The target is a DUF1797 family protein from Peribacillus. Its binding site combines an exposed strand edge, a neighbouring helix and the polar loop that joins them.

Target sequence: MSLEHAKTMLKTIKQYSNSEISLTFNDNRSTPILCVCYKGSYFEITNLRTSDIKTFNDVESTIVFIETELHDKVLHPSNC

Starting minibinder, 77 residues: SNGGISISIEIIAPMSPDQTDDITNFISKLVKQNPSFSSKLAKKIIKKLKKIKKIPDKKKIKKGFKSILKEIIKVLQ

Backbone model:
């Protein structure tokens, strides 16, 4: 799945903020890495390996953080 | 897998009317606006959503939404 699909999902979660949906981002071995949910005015990202929690007020900053955390775990098309 | 990321979707809370409406709208927007979904598949999913909203048992509603979300993730992966 591309980060553009993830960005669209986050925009839609924010639009329909009572859905109570969370997204779990996994590495290429299906290991859970990040859990992302919307808390009504901010996104909460939990690092599932360290239990660290970070918050972001908008989709753009949320996606940038996700991309950064998954950088070494995600193979972009240029690596295939 | 052979590259890329994978996403799992979970429904966090017990079902409420506002949550049911918002999950329905979330799924509807994804399948109508994403070109990975054929018109036939989008219509099938929307028909399933209408049936699920009529189920009186909240646990069965949640299970129905989870099943549709898993189907959506398979298409997007």
């Amino acid at each position: 799945m591309s980060l553009e699909h993830a960005k669209t999902m986050l925009k839609t979660i924010k639009q329909y903020s009572n859905s109570e949906i969370s997204l779990t981002f996994n590495d290429n071995r299906s290991t859970p890495i990040l859990c992302v949910c919307y808390k009504g005015s901010y996104f909460e990202i939990t690092n599932l390996r360290t239990s660290d929690i970070k918050t972001f007020n908008d989709v753009e900053s949320t996606i940038v953080f996700i991309e950064t955390e998954l950088h070494d775990k995600v193979l972009h098309p240029s690596n295939c | 897998s052979n590259g890329g990321i994978s996403i799992s979707i979970e429904i966090i809370a017990p079902m409420s009317p506002d949550q049911t409406d918002d999950i329905t709208n979330f799924i509807s927007k994804l399948v109508k606006q994403n070109p990975s979904f054929s018109s036939k598949l989008a219509k099938k999913i929307i028909k399933k959503l209408k049936k699920i909203k009529k189920i009186p048992d909240k646990k069965k509603i949640k299970k129905g939404f989870k099943s549709i979300l898993k189907e959506i993730i398979k298409v997007l992966q």

The binder's first strand pairs with the target's backbone from E20 to N26, while its first helix covers target M9, T12, I13 and I21 and reaches the loop from Y16 to E20. All structures and binding outcomes here are computational predictions, not measurements. Mutations are always in the binder, and each variant is compared with the best so far, called the working design.

## D22Y and L76M

Does the D22Y, L76M variant retain, exceed or fall short of the starting design's binding? It falls short in the prediction, and is set aside.

In the first helix, binder D22 lies against target Y16, N18 and S19 and hydrogen-bonds to the N18 backbone. Tyrosine loses that bond and the Y16 contact. In the third helix, M76 keeps leucine's contact with target M1 and adds H5 and M9. The loss at the loop may outweigh this extra reach, though the two effects cannot be separated.

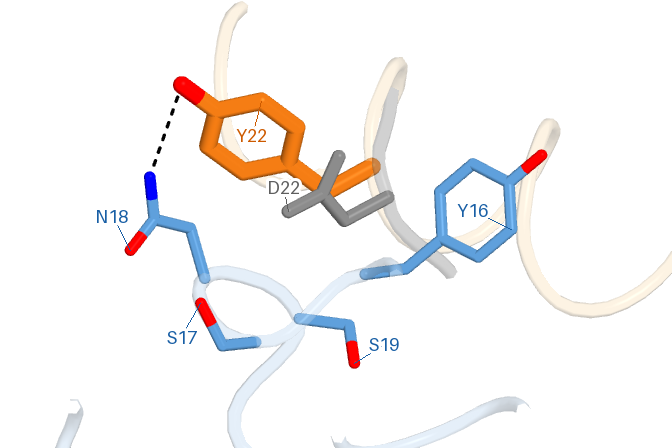
D22Y beside target Y16, N18 and S19, with the old side chain gray, the new one orange and target residues blue. Here and below, any dashes link polar atoms that lie close in one sampled model; only those that persist from model to model count as bonds in the text.

## S8I and F26Y

Is there any binding benefit from S8I with F26Y? None: the pair is a predicted liability and is dropped.

Isoleucine at binder position 8 preserves strand pairing with target T24 but has no hydroxyl to bond with target N26. In the first helix, Y26 still meets target T12, I13 and I21, but exchanges M9 for Y16. Removing a useful hydroxyl or adding one near a nonpolar patch could each be costly.

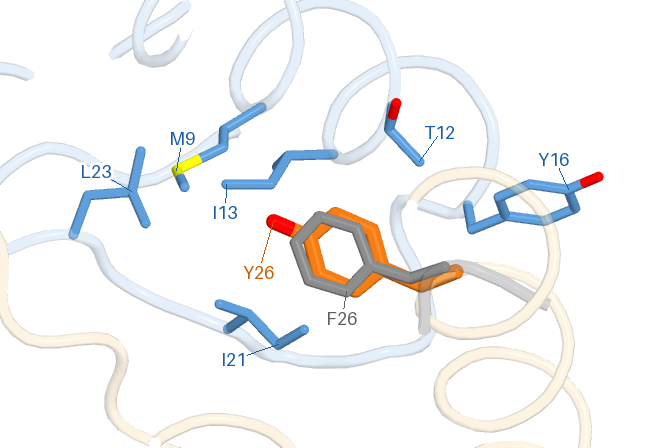
F26Y among target M9, T12, I13, Y16, I21 and L23.

## N34T

Could you say whether N34T is a favourable change for binding? Yes, it is predicted to be favourable, and it enters the working design.

This binder loop position only grazes target H5, as either asparagine or threonine. Nearby, binder K29 settles against target Q15 and Y16. The benefit may be indirect, since threonine's own contacts do not explain it.

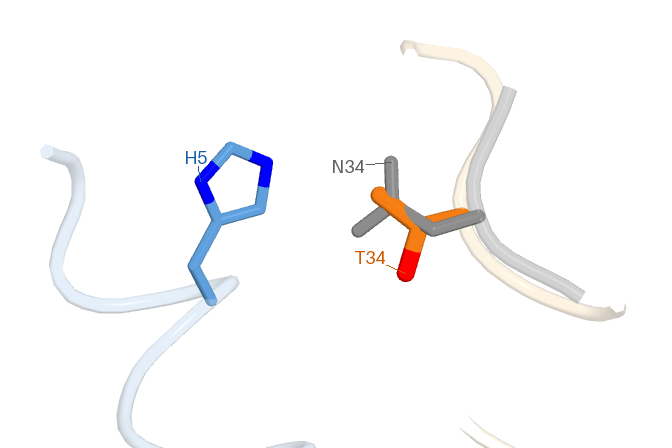
N34T near target H5.

## I5E and L76P

How would you characterise the outcome of I5E with L76P? Predicted binding is severely impaired, and neither mutation is kept.

Binder I5, on the first strand, rests against target L70, whereas glutamate makes only glancing contacts. Proline at position 76 gives up leucine's hold on target M1 and H5. Both mutations remove hydrophobic contact, and proline, lacking a backbone NH, may also disturb the end of the third helix.

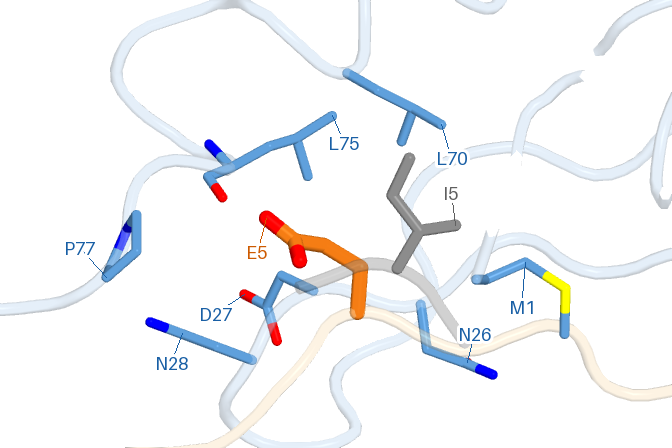
I5E with target M1, N26, D27, N28 and L70.

## G3N and S6T

Would G3N with S6T strengthen the binder's grip? No, modelled binding stays roughly where it was, so the working design stands.

Binder position 3, in the opening loop, has no lasting target contact either way. On the strand, T6 reproduces serine's hydrogen bonds to target N26, as suits a swap that keeps the hydroxyl.

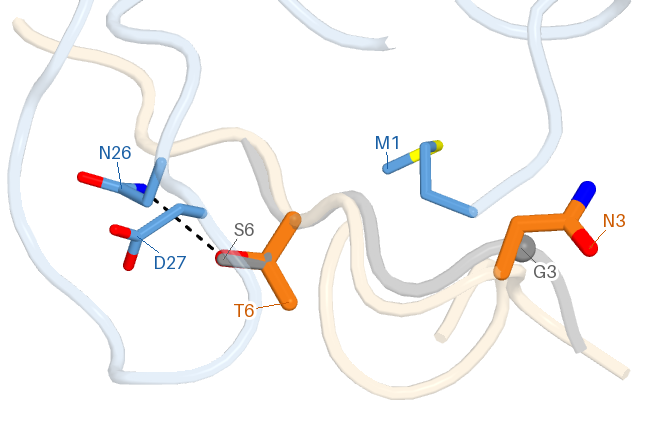
S6T and G3N with target M1, N26 and D27.

## G4S and I73V

Does the G4S, I73V variant match, exceed or trail the working design? Its predicted binding exceeds it, and both mutations are carried forward.

Binder G4 skims target N26, D27 and N28, while serine makes no steady contact. In the third helix, I73 touches target M9, while the shorter valine only brushes target M1. These contacts do not account for the gain. Serine might restrain the flexible loop, but neither mutation is tested alone.

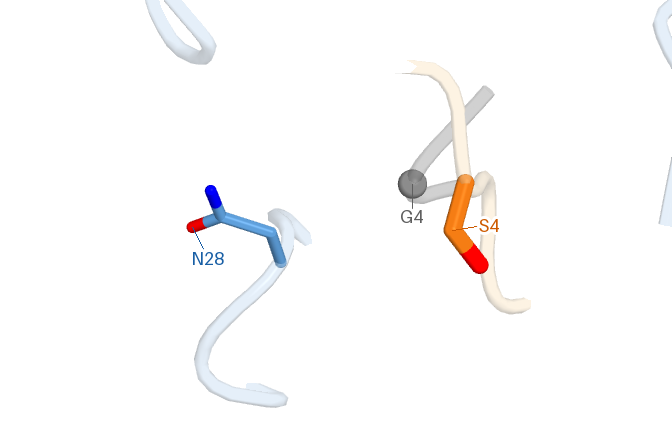
G4S near target N28.

## N2L and S8T

Does binding gain anything from N2L with S8T? Yes, there is a predicted benefit, and both join the working design.

Binder N2 hardly reaches target N28, whereas leucine lies against target H71. T8 keeps the backbone pairing with target T24 and hydrogen-bonds to target N26, a bond that S8 makes in the starting design but lacks by this stage. Binder I5 also gains contact with target M1, S2 and F25. Threonine combines a hydroxyl with a preference for strands, and leucine adds nonpolar surface, so either could contribute.

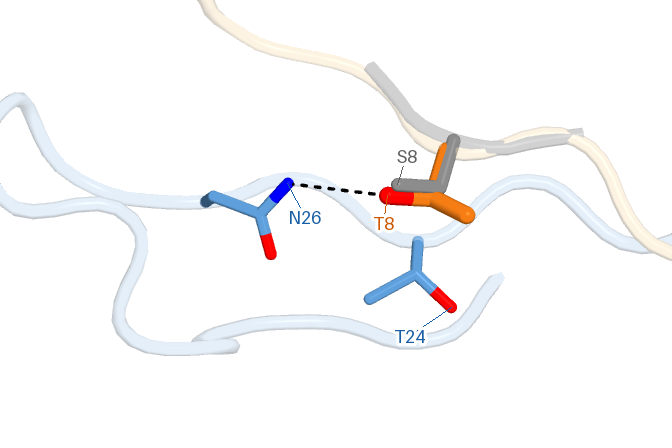
S8T beside target T24 and N26.

## G3N

Is G3N on its own a favourable change? It is neutral in the prediction, neither helpful nor harmful, and glycine stays.

Asparagine just brushes target M1, where glycine has no stable contact. Together with the earlier G3N variant, this suggests that binder position 3 contributes little to the interface.

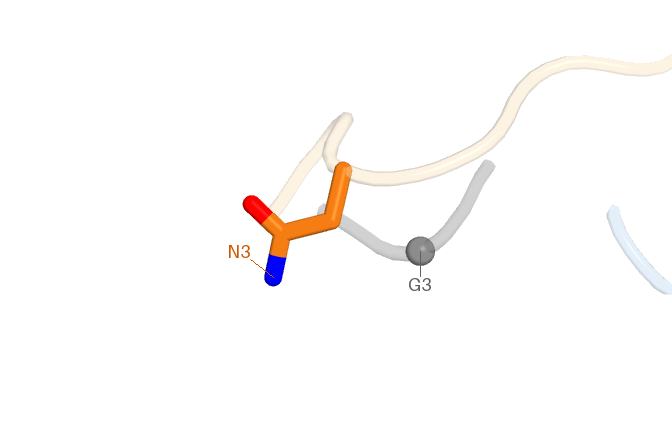
G3N, with no target residue close enough to be drawn.

## K29D and Q33K

What is the binding outcome of K29D with Q33K? Computed binding is impaired, and the pair is left behind.

From the first helix, binder K29 stretches along target T12 and Y16 and hydrogen-bonds to Q15. The shorter aspartate touches and bonds to target Y16 alone. K33 makes firmer contact with target T8 than glutamine does, but binder F26 loses target M9, and binder I5 loses target M1 and S2. Lysine's reach at position 29 may matter more than the added contact.

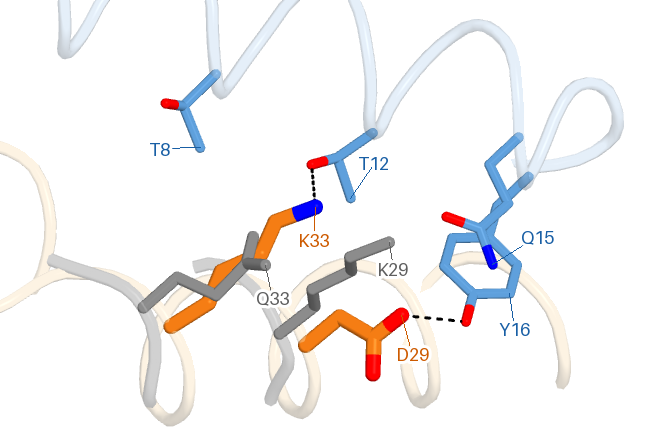
K29D and Q33K facing target T8, T12, Q15 and Y16.

## I12L and L76F

Would I12L with L76F tighten the hold on the target? No, the predicted grip is far weaker, and both are discarded.

Just past the binder's first strand, L12 keeps isoleucine's contacts with target E20 and S22. F76 retains target H5 and gains M9, but loses target M1, backbone hydrogen bond included. Binder I5 also loses its packing against target M1, S2 and L3. The bulky ring may unsettle the fit around the target's N-terminus, although a cost from I12L cannot be excluded.

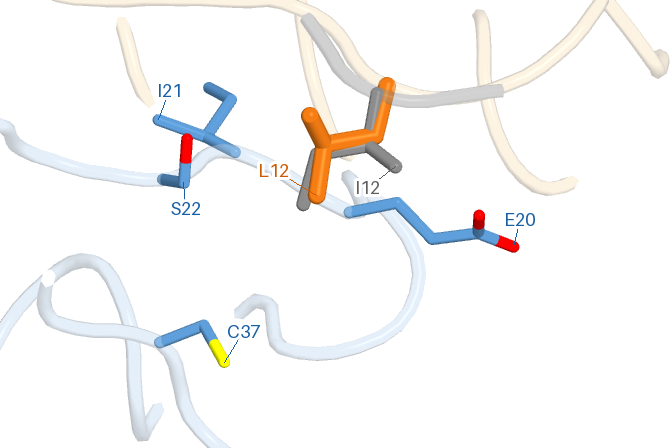
I12L beside target E20, I21, S22 and C37.

## Q19K and F26L

Does the Q19K, F26L variant retain, surpass or fall short of the working design's binding? It is predicted to fall far short, and is not kept.

In the first helix, binder Q19 hydrogen-bonds to the backbone of target S19, and lysine trades this for a salt bridge with target E20. L26 keeps target T12, I13 and I21 but misses M9. Binder D22 also loses its bond to target N18 and ends up near the like charge of target E20. A new salt bridge evidently need not make up for a poorer fit around it.

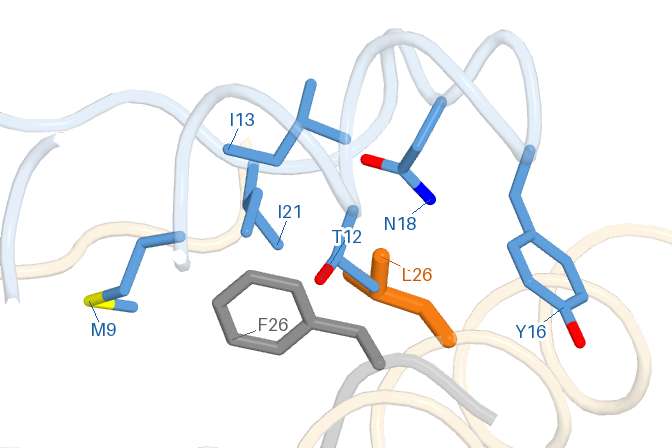
F26L among target M9, T12, I13, Y16 and I21.

## I5V

Is there any benefit from I5V? None: it is a liability for modelled binding, so isoleucine stays.

Binder I5 pairs its backbone with target M1 and nestles among M1, S2, L3 and F25. Valine keeps target F25 and meets L70 but lets go of the N-terminal residues. As this is a lone mutation, it suggests that isoleucine's extra carbon matters and that being hydrophobic is not enough.

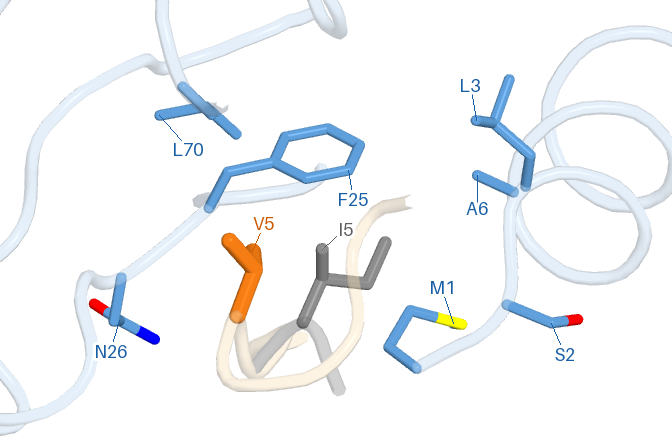
I5V with target M1, S2, L3, F25 and L70.

## I23L and L76N

Would you call I23L with L76N favourable for binding? No, the pair is predicted to be strongly unfavourable and is dropped.

Binder I23, in the first helix, touches target S19 and I21, while the differently branched leucine keeps only S19. N76 preserves the backbone bond and contact with target M1 but loses H5. Binder F26 also parts from target M9. Poorer nonpolar packing in both regions is a plausible cause.

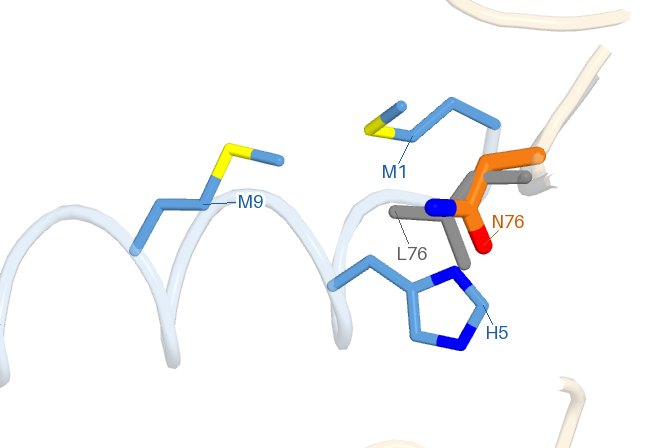
L76N near target M1, H5 and M9.

## Q77N

How does binding fare with Q77N? It is impaired in the prediction, and glutamine remains.

The binder's last residue only grazes target M1 in either form, so its own contacts offer no explanation. Elsewhere, binder I7 exchanges target A6 and L23 for M9, which may reflect a subtle change in how the strand sits.

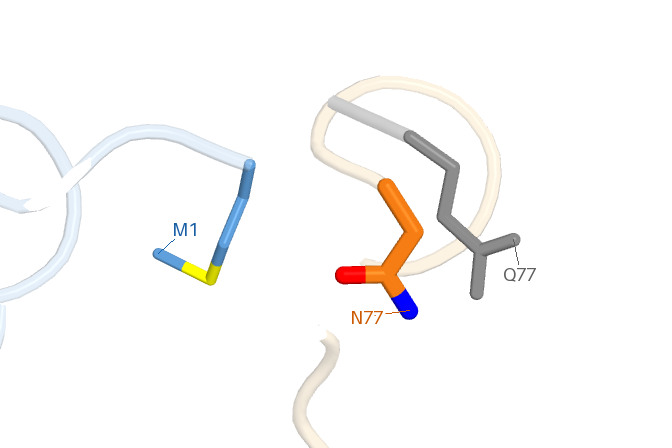
Q77N near target M1.

## E10Q and D22I

Would E10Q with D22I strengthen the grip? No, it greatly weakens predicted binding, and neither is retained.

Binder Q10 maintains the strand's backbone pairing with target S22. I22 cannot make aspartate's hydrogen bond to target N18, and it leaves target Y16 and S19 for E20. Its neighbour, binder I23, loses target S19 and I21. As with D22Y, the result is consistent with this target loop preferring a short polar partner, though E10Q may share the cost.

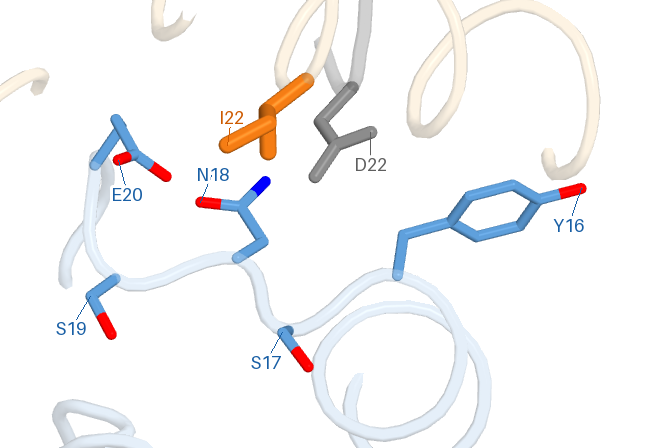
D22I beside target Y16, N18, S19 and E20.

## S4L and V73R

Does the S4L, V73R variant equal, exceed or trail the working design? It trails far behind in computed binding and is set aside.

L4, in the binder's opening loop, merely skims target D27 and N28, and R73 finds no steady partner. Binder I5 loses its backbone bond to target M1, and binder L76 loses target H5. Neither mutated position has much direct contact beforehand, so the larger side chains may act by displacing their neighbours.

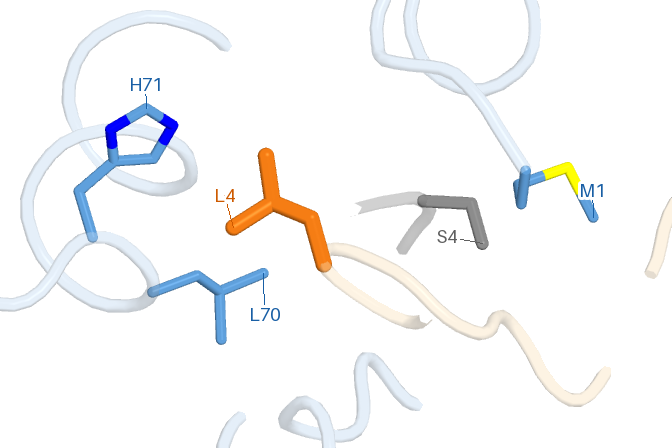
S4L with target M1, L70 and H71.

## S4Y and D18T

Is anything gained from S4Y with D18T? The prediction shows no benefit and no harm, and the working design is unchanged.

Y4 lightly brushes target M1 and V74. In the first helix, T18 makes fuller contact with target N18 than aspartate does, without an evident reward. A large residue can apparently fit at binder position 4, so bulk there is unlikely to explain the previous variant by itself.

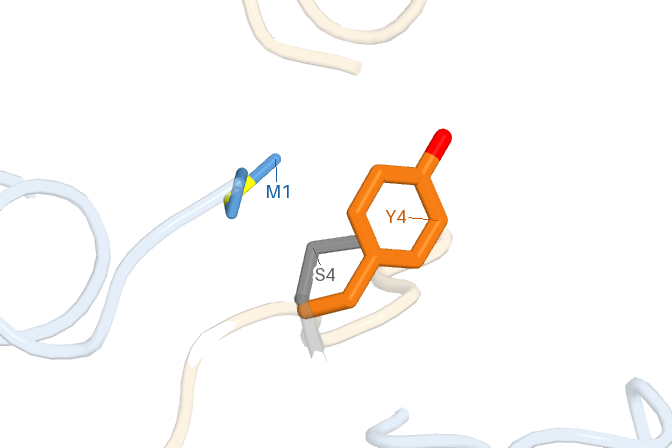
S4Y near target M1.

## E10P

Could you say whether E10P favours binding? No, it is predicted to be unfavourable, and glutamate stays.

Binder E10 pairs its backbone with target S22. Proline has no amide hydrogen to donate, and it loses that pairing and touches target E20 instead. The binder shifts, with its S4 now pairing with target N26 and its S6 with target T24. The strand appears to slip by two residues into a less favourable register.

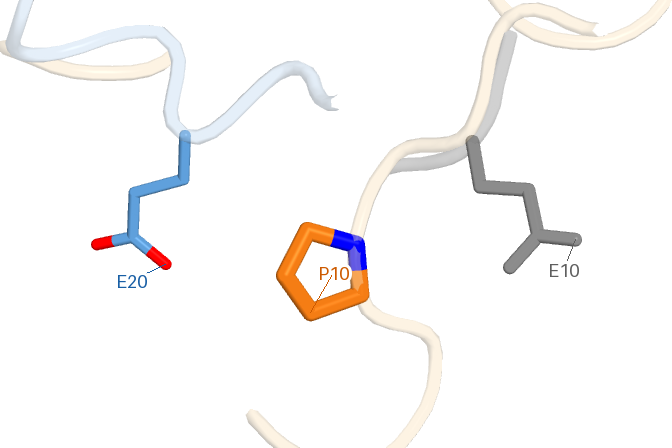
E10P near target E20, with the old binder laid onto the new pose.

## I5E and D22E

How would you describe the outcome of I5E with D22E? Modelled binding is impaired, and the pair is not adopted.

E5 leaves isoleucine's place among target M1, S2, L3 and F25, pairing with target N26 and lying against D27 and N28. E22 keeps aspartate's charge and its contacts with target Y16, N18 and S19, but loses the bond to the N18 backbone. This suggests that nonpolar fit matters at binder position 5 and length at position 22, although their shares are unknown.

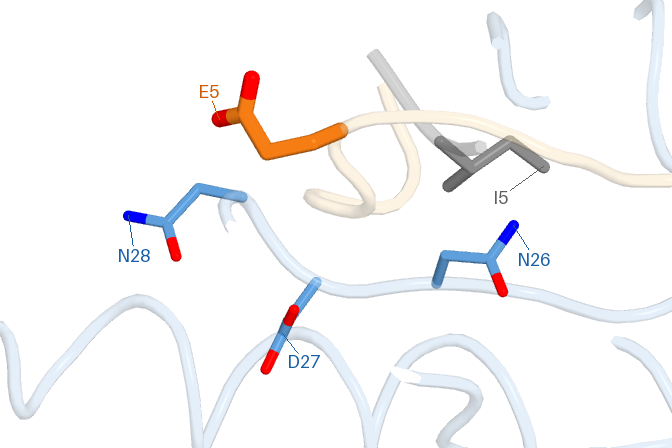
I5E beside target N26, D27 and N28, with the old binder laid onto the new pose.

## What the target wants

The best design overall carries N2L, G4S, S8T, N34T and I73V. Its predicted binding is far better than the starting design's, and its interface is modelled with confidence.

Final sequence: SLGSISITIEIIAPMSPDQTDDITNFISKLVKQTPSFSSKLAKKIIKKLKKIKKIPDKKKIKKGFKSILKEIVKVLQ

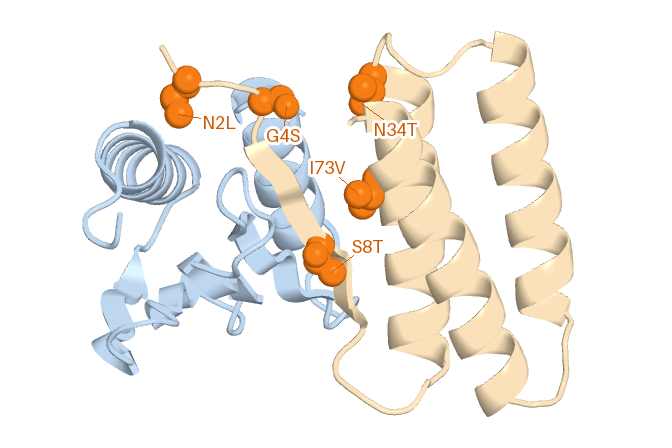
The whole final complex, with the target pale blue, the binder pale orange and the side chains that differ from the start as orange spheres.

The predictions favour a binder strand held in register, with positions 6, 8, 10 and 12 pairing with target N26, T24, S22 and E20. Small hydroxyl side chains suit positions 6 and 8, beside target N26. Binder I7 and I9 supply the nonpolar face, together covering target A6, M9, L23 and F25. Around the target's N-terminus, the favoured binder residues are isoleucine at 5 and leucine at 76, while binder L2 adds contact with target H71.

On the first helix, the predictions favour Q19 and D22 for hydrogen bonds to the target loop's backbone, I23 and F26 for the hydrophobic patch, and the long K29 for target T12, Q15 and Y16. Much of this evidence comes from paired mutations, so it supports the arrangement more firmly than any single choice. Binder S4, T34 and V73 accompany predicted gains despite little direct contact.

The predictions argue against proline in the pairing strand, a shorter or charged residue at position 5, shortening Q77, and replacements that give up the hydrogen bond of D22 or the fit of F26 and L76. Against this target, a new contact seldom appears to repay the loss of an established one.